The starting design was a 74-residue minibinder that laid two helices against a largely β-stranded surface of a putative fimbrial usher protein from Citrobacter.

Target sequence: MFETFSGRNYLVNAVIPGNIAPPVGAIVRDAKGRNQGLVGLHGALYASGVEDNSRLEVRWGSHTNEHCFIQMPDNHHQPVKKIGYTQITAQCVGS

Starting binder: MSEPEEIAELMKSMFKGIKKYPLPYRKEALENLRDLIKTVEKNMKLSKKVRKELKELKKEVEKEIKKVEKEMKQ

In silico complex, binder last:
């Protein structure tokens, strides 16, 4: 018996082009608005239950310049880690 | 620093950052942190030390949620 796929866990070092990390406490959500995680110090965020190829929104306010997006990789050929997380560096892009 | 210790320190930093924000954002972020801690406790192999640290953090987060809920009902 194998578990239903529930997404992958990541530690993401988020890099905003032009030098500013997302603020500590920013909320990470998927395209359906589901809570995936939060931003800590130095642009590091922990995101749980992330689907392959998903696009995450990192938001710290209601204005259009108070968010950015991270394109998560497609790792479907790698086993889902039940314990721990995958560490990546990714750009968080606004526009 | 080990993988679980890094996550615990990250979550402590999240808590500190959240406390500075106004309502209702602060409450939403606190609830997300509580749920994230629960997820890590379930999904990560933790030493006794780290598990205790996360349990204590979760307790403080839950206490802060209750405080914020009273604040919002005033």
């Amino acid at each position: 018996m194998f578990e239903t796929f529930s997404g992958r866990n990541y530690l993401v070092n988020a890099v905003i082009p032009g030098n500013i990390a997302p603020p500590v406490g920013a909320i990470v959500r998927d395209a359906k608005g589901r809570n995936q995680g939060l931003v800590g110090l130095h642009g590091a965020l922990y995101a749980s239950g992330v689907e392959d190829n998903s696009r995450l929104e990192v938001r710290w306010g209601s204005h259009t310049n108070e968010h950015c997006f991270i394109q998560m990789p497609d790792n479907h050929h790698q086993p889902v880690k039940k314990i721990g997380y995958t560490q990546i560096t990714a750009q968080c892009v606004g526009s | 620093m080990s993988e679980p210790e890094e996550i615990a320190e990250l979550m402590k930093s999240m808590f500190k950052g959240i406390k500075k924000y106004p309502l209702p954002y602060r409450k939403e972020a606190l609830e997300n942190l509580r749920d994230l801690i629960k997820t890590v406790e379930k999904n990560m192999k933790l030493s006794k030390k780290v598990r205790k640290e996360l349990k204590e953090l979760k307790k403080e987060v839950e206490k802060e949620i209750k405080k914020v809920e009273k604040e919002m009902k005033q």

On the binder's first helix, E3, E6 and I7 gathered around target Y85, while L10, S13 and M14 followed the target from L38 to A44. Binder Y21, in the connecting loop, hydrogen-bonded to the backbone of target V24. The second helix ran from target W60, I27 and R29 across L38 to Y46, with binder M44 just beyond it against target Y46 and Y85. All structures and outcomes here were computed, and none was measured in an assay.

## Design 1: E3Y

Relative to the running best, still the starting design, E3Y was predicted to disfavor complex formation. Binder E3 had rested against target Y85. The tyrosine only grazed that ring, and binder I7 lost its contact with it too, suggesting that the added bulk fitted poorly.

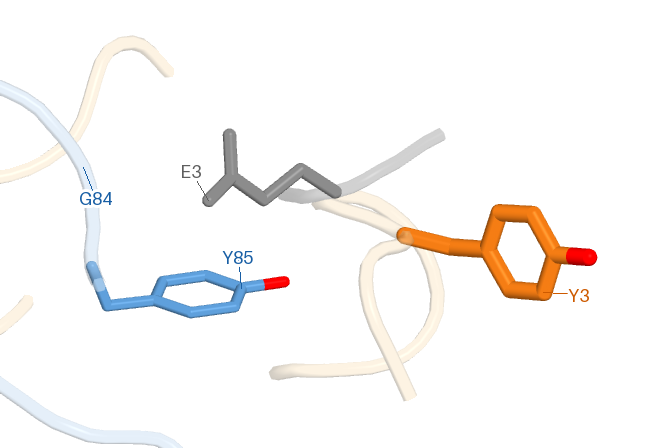
E3Y beside target G84 and Y85, with the old side chain gray, the new one orange and target residues blue. Only one of the repeated predictions is pictured each time, with dashes for its possible hydrogen bonds; some don't hold up in repeat predictions, and the text doesn't count them.

## Design 2: G17D

With G17D, the binder was modelled as binding far more loosely. The first-helix glycine had only brushed target V24, and the variant had no reliable pose. Possibly there was too little room for a side chain, especially a charged one beside a hydrophobic surface.

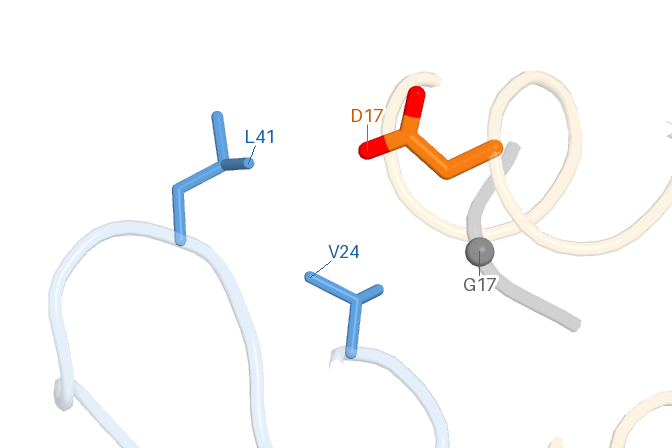
G17D near target V24 and L41.

## Design 3: L36R

L36R was predicted to reduce affinity sharply. Binder L36, on the second helix, had lain against target G37 and Y46. With arginine the complex could not be placed confidently, perhaps because a long, charged side chain did not fit so close to the strands.

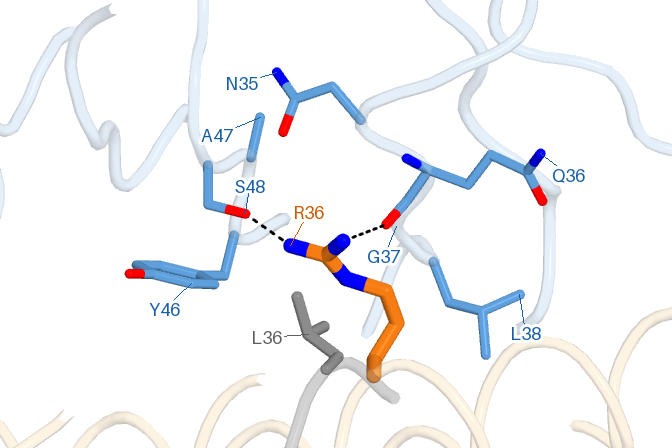
L36R with target G37, L38 and Y46.

## Design 4: E28V

For E28V, the predicted outcome was a large loss of affinity. Binder E28 had leaned on target I27 and formed a salt bridge with target R29. Valine could not supply that charge pairing, a plausible reason why no dependable pose emerged.

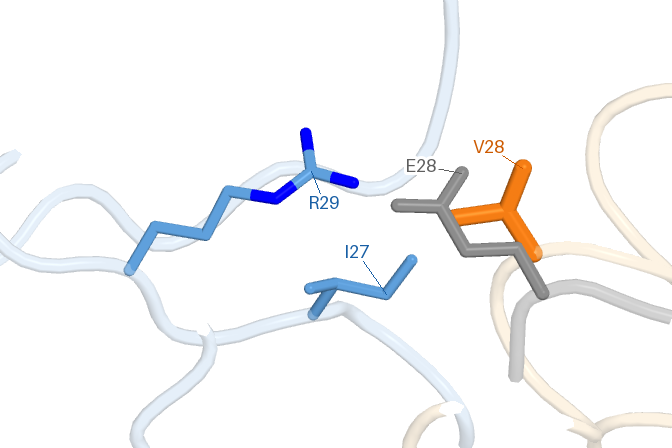
E28V beside target I27 and R29.

## Design 5: M14D/N32S/L36A

M14D/N32S/L36A was expected to be a much looser binder. Binder M14 had covered target L38 and V39, N32 had hydrogen-bonded to target N35, and L36 had met target G37 and Y46. Adding a charge at a hydrophobic contact while shortening two other side chains left no trustworthy pose, though no single change could be blamed.

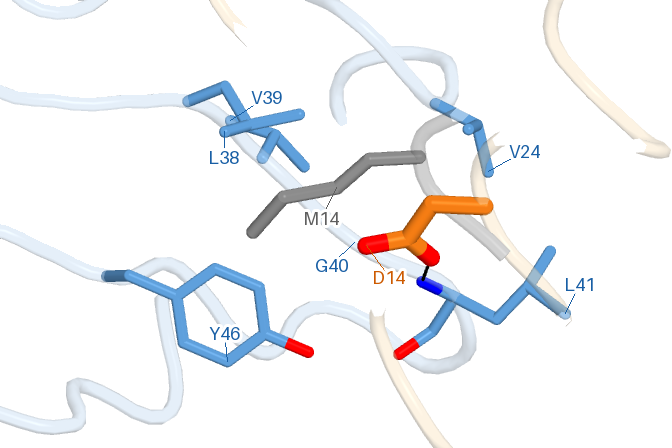
M14D with target L38, V39 and G40.

## Design 6: E3R

When E3R was introduced, predicted binding weakened. Like tyrosine, arginine made only glancing contact with target Y85, and binder I7 again lost touch with the ring. Since a neutral and a positive replacement behaved alike, size or loss of the acid seemed a likelier cause than positive charge.

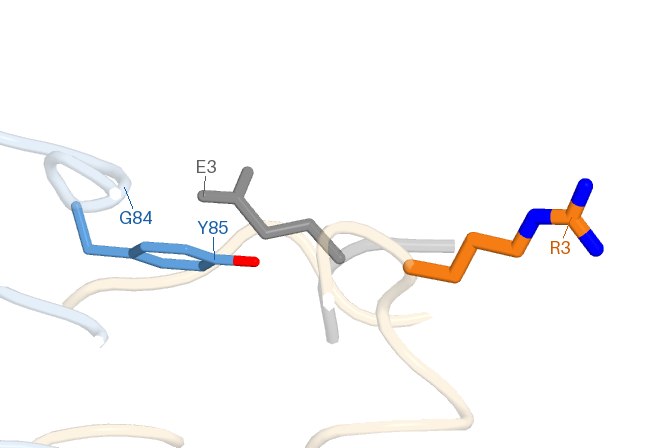
E3R beside target G84 and Y85.

## Design 7: L10P/L36R

L10P/L36R strongly disfavored complex formation in the prediction, and its pose was uncertain. Binder L10 had sat on target G40 and A44, and proline could have disturbed both that packing and the helix. L36R had been very costly alone, however, so the proline's own effect remained unknown.

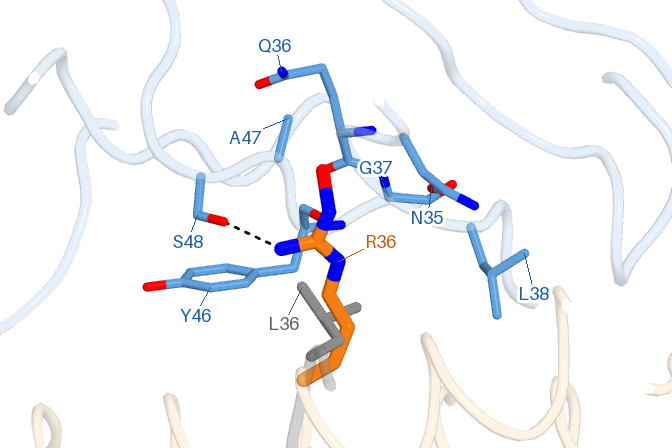
L36R among target G37, Y46 and S48.

## Design 8: Y25R

The Y25R binder was modelled as binding about as tightly as the running best. Binder Y25 had packed against target I27 and W60 and hydrogen-bonded to the backbone of target G25. Arginine exchanged these for a hydrogen bond to the W60 backbone, which apparently compensated. The starting design remained the running best.

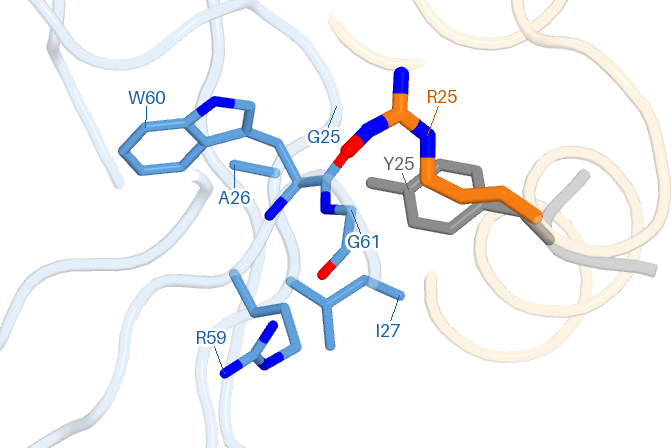
Y25R with target G25, I27 and W60.

## Design 9: I18L/A29V

I18L/A29V was predicted to reduce affinity. Both original side chains had only skimmed the target. Now binder L18 reached target G25, V29 reached target I27, and L10 picked up target Y46. These added contacts did not explain the loss.

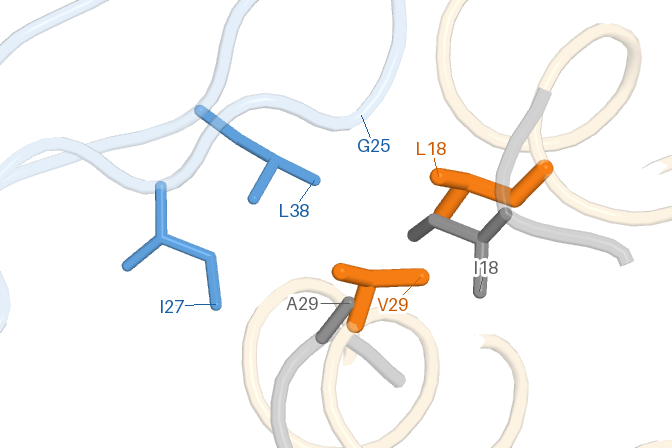
I18L and A29V near target G25, I27 and L38.

## Design 10: S13A/Y25S/A29L

For S13A/Y25S/A29L, the prediction was a steep loss of affinity, with no reliable pose. Alanine removed the hydroxyl with which binder S13 could bond to the backbone of target L41. Serine removed the ring that had covered target I27 and W60, and leucine added bulk near target L38. Any of these could have contributed.

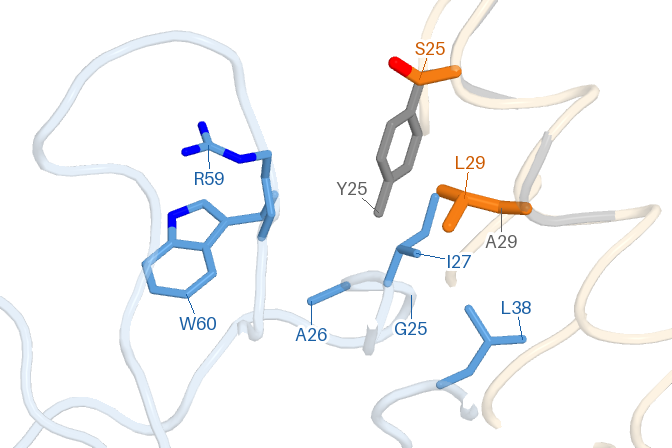
Y25S and A29L, laid onto the earlier design's pose, with target I27, L38 and W60.

## Design 11: L36N

L36N was expected to bind more tightly and became the running best. Asparagine kept leucine's contact with target G37 and traded packing on target Y46 for a hydrogen bond to its backbone. Binder N32 gained a bond to the G37 backbone, and binder I18 and A29 settled on target L38, although M14 lost target V39. A compact amide seemed to suit this exposed backbone, where arginine had fared badly.

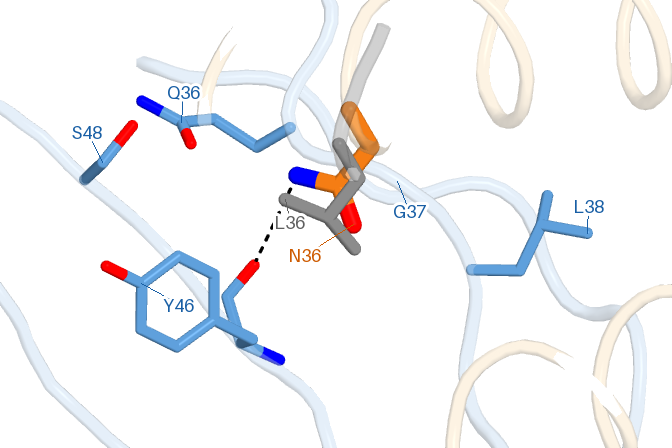
L36N with target G37, L38 and Y46.

## Design 12: E28Q

With E28Q added, predicted binding weakened greatly. In the running best, binder E28 formed salt bridges with both target R29 and R59. Glutamine made neither and hardly reached target I27 or R29, while binder A29, D35 and M44 also lost contacts. Because glutamine is nearly the same shape as glutamate, this result, together with E28V, pointed to the negative charge.

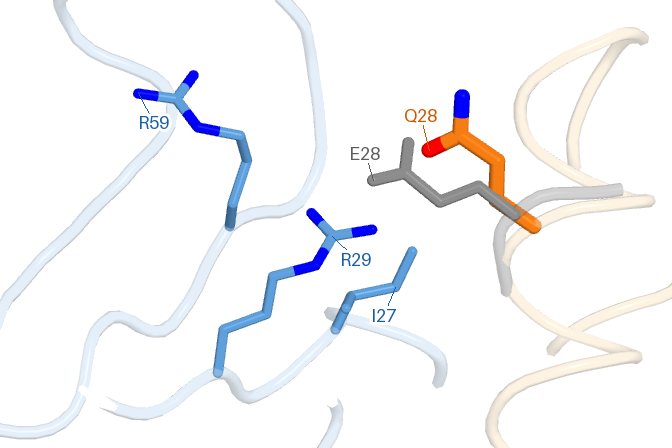
E28Q with target I27, R29 and R59.

## Design 13: I7L

Relative to the running best, I7L was predicted to favor complex formation, and it was carried forward. Isoleucine had touched target Y46 and Y85, whereas leucine kept only Y46. Binder S2 took over from E3 at Y85, adding a hydrogen bond. Moving the side-chain branch outward may have let the helix seat better, and evidently Y85 did not need these particular partners.

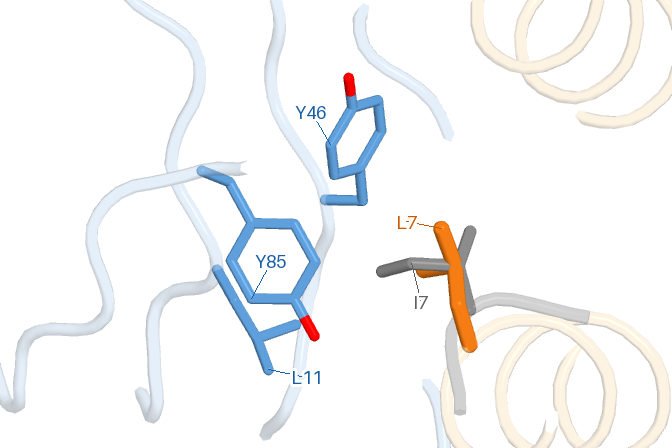
I7L with target L11, Y46 and Y85.

## Design 14: M14I/M44F

M14I/M44F was modelled as binding more tightly, and both changes joined the running best. Binder M14 had by then touched only target L38, while isoleucine spanned L38, V39 and G40. F44 kept methionine's contacts with target Y46, G84 and Y85. Binder E3 and E6 replaced S2 at Y85, and L10 gained target Y46. Less flexible hydrophobic side chains may have helped, but neither change was tested alone.

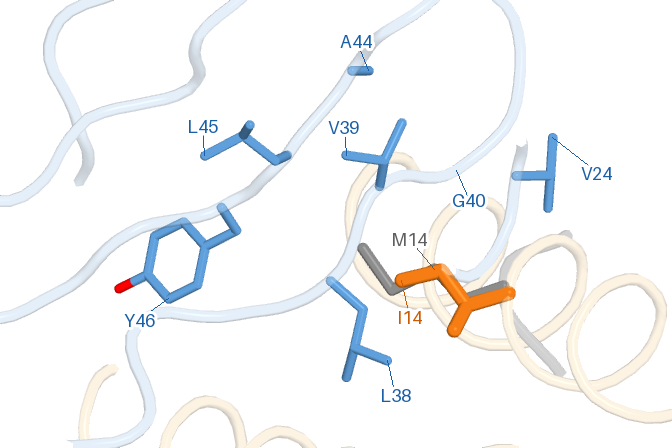
M14I with target L38, V39 and G40.

## Design 15: E3W/E6V/N36M

E3W/E6V/N36M was predicted to reduce affinity severely. Binder W3 spread over target I83, G84 and Y85, but V6 gave up glutamate's hydrogen bond to Y85. M36 packed against target Y46 and lost the bond that asparagine, in the running best, made to target N35. Binder S13 and N43 also lost hydrogen bonds. The extra hydrophobic contact apparently did not repay the polar losses, though the three changes could not be separated.

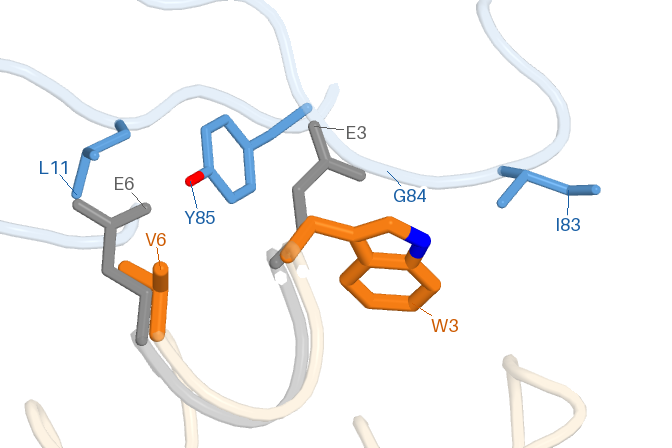
E3W and E6V near target I83, G84 and Y85.

## Design 16: L10M

For L10M, the predicted outcome was a large drop in affinity. Binder L10 had nestled among target G40, A44, L45 and Y46. Methionine kept all but A44, while binder S13 lost its bond to the target L41 backbone and N32 rearranged around target N35. Leucine's branched shape probably mattered here, beyond its hydrophobicity.

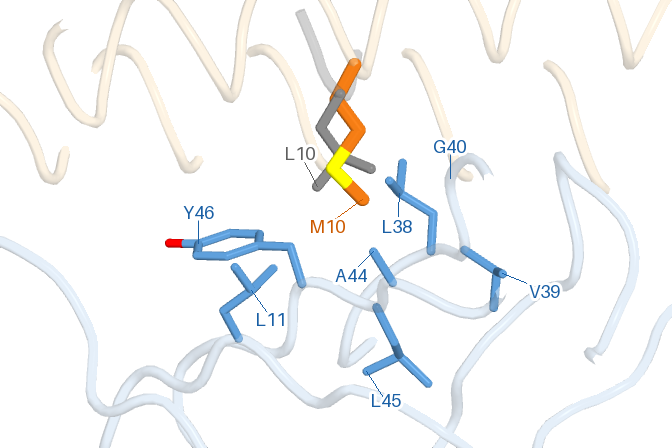
L10M among target G40, A44, L45 and Y46.

## Design 17: A8L/S13Q

A8L/S13Q was expected to bind much more loosely. Binder position 8 had no lasting target contact with either side chain, and Q13 kept serine's packing and backbone hydrogen bond at target L41. The contacts therefore left the loss unexplained.

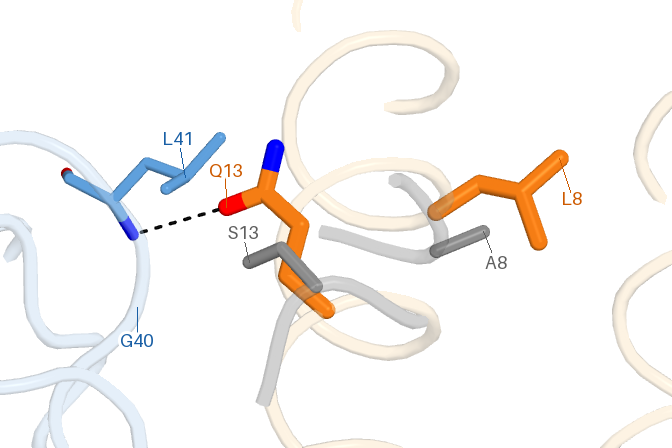
A8L and S13Q with target G40 and L41.

## Design 18: E6I/M11F/Y25H

When E6I/M11F/Y25H was introduced, predicted binding improved, making this the running best. Binder I6 gave up the hydrogen bond to target Y85, and F11 made no steady contact where methionine had grazed target Y46. H25 kept tyrosine's packing on target I27 and W60 and its bond to the G25 backbone, but lost those to the I27 and R59 backbones. Binder N43 also lost its bond to Y46. These contacts did not account for the gain, and no one change could take the credit.

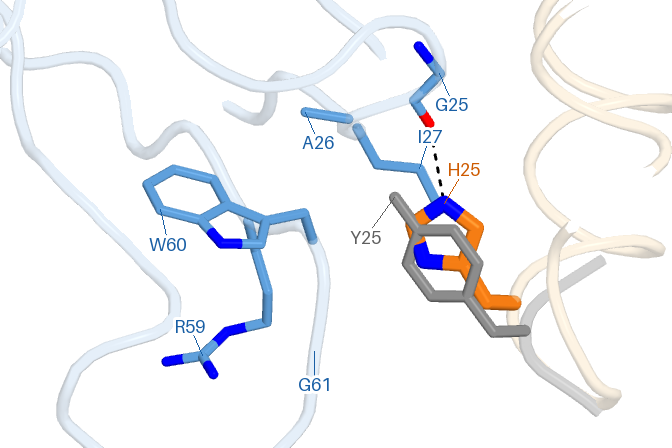
Y25H with target G25, I27, R59 and W60.

## What the target favors

The best design overall carried E6I/I7L/M11F/M14I/Y25H/L36N/M44F. It was predicted to bind far better than the start, with a confidently modelled interface.

Final binder: MSEPEILAELFKSIFKGIKKYPLPHRKEALENLRDNIKTVEKNFKLSKKVRKELKELKKEVEKEIKKVEKEMKQ

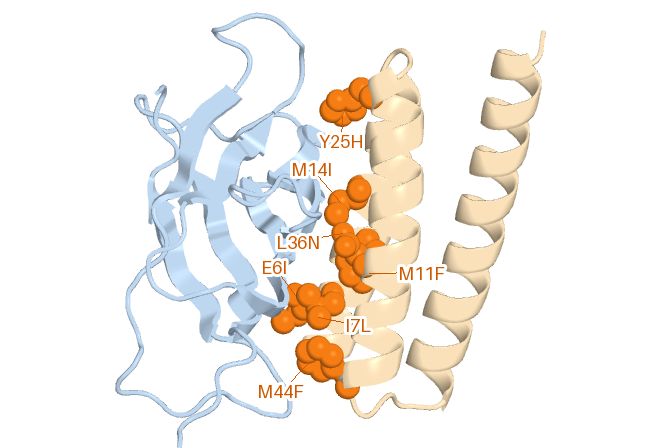
The final complex, with the target pale blue, the binder pale orange and side chains that differ from the start as orange spheres.

The predictions favored branched hydrophobic side chains along the binder's first helix: leucine at 7 against target Y46, leucine at 10 against target A44, L45 and Y46, and isoleucine at 14 over target L38 to G40. On the second helix, they favored glutamate at 28 facing target R29, and a compact amide at 36, which ended up bonded to target N35. Binder position 25 was more tolerant, accepting tyrosine, arginine or histidine, each of which hydrogen-bonded to target backbone. I14, H25 and F44 were supported only as parts of combined changes.

Binder S13 at target L41, Y21 at V24, N32 at N35 and V40 at Y46 completed the interface, though none was varied alone. The predictions argued against losing the charge at binder position 28, and against bulky replacements for E3, methionine at 10, aspartate at 17 and arginine at 36. Larger side chains at 29 appeared only in combinations that fared worse. Overall, they favored close fit and well-placed polar groups over simply adding contacts.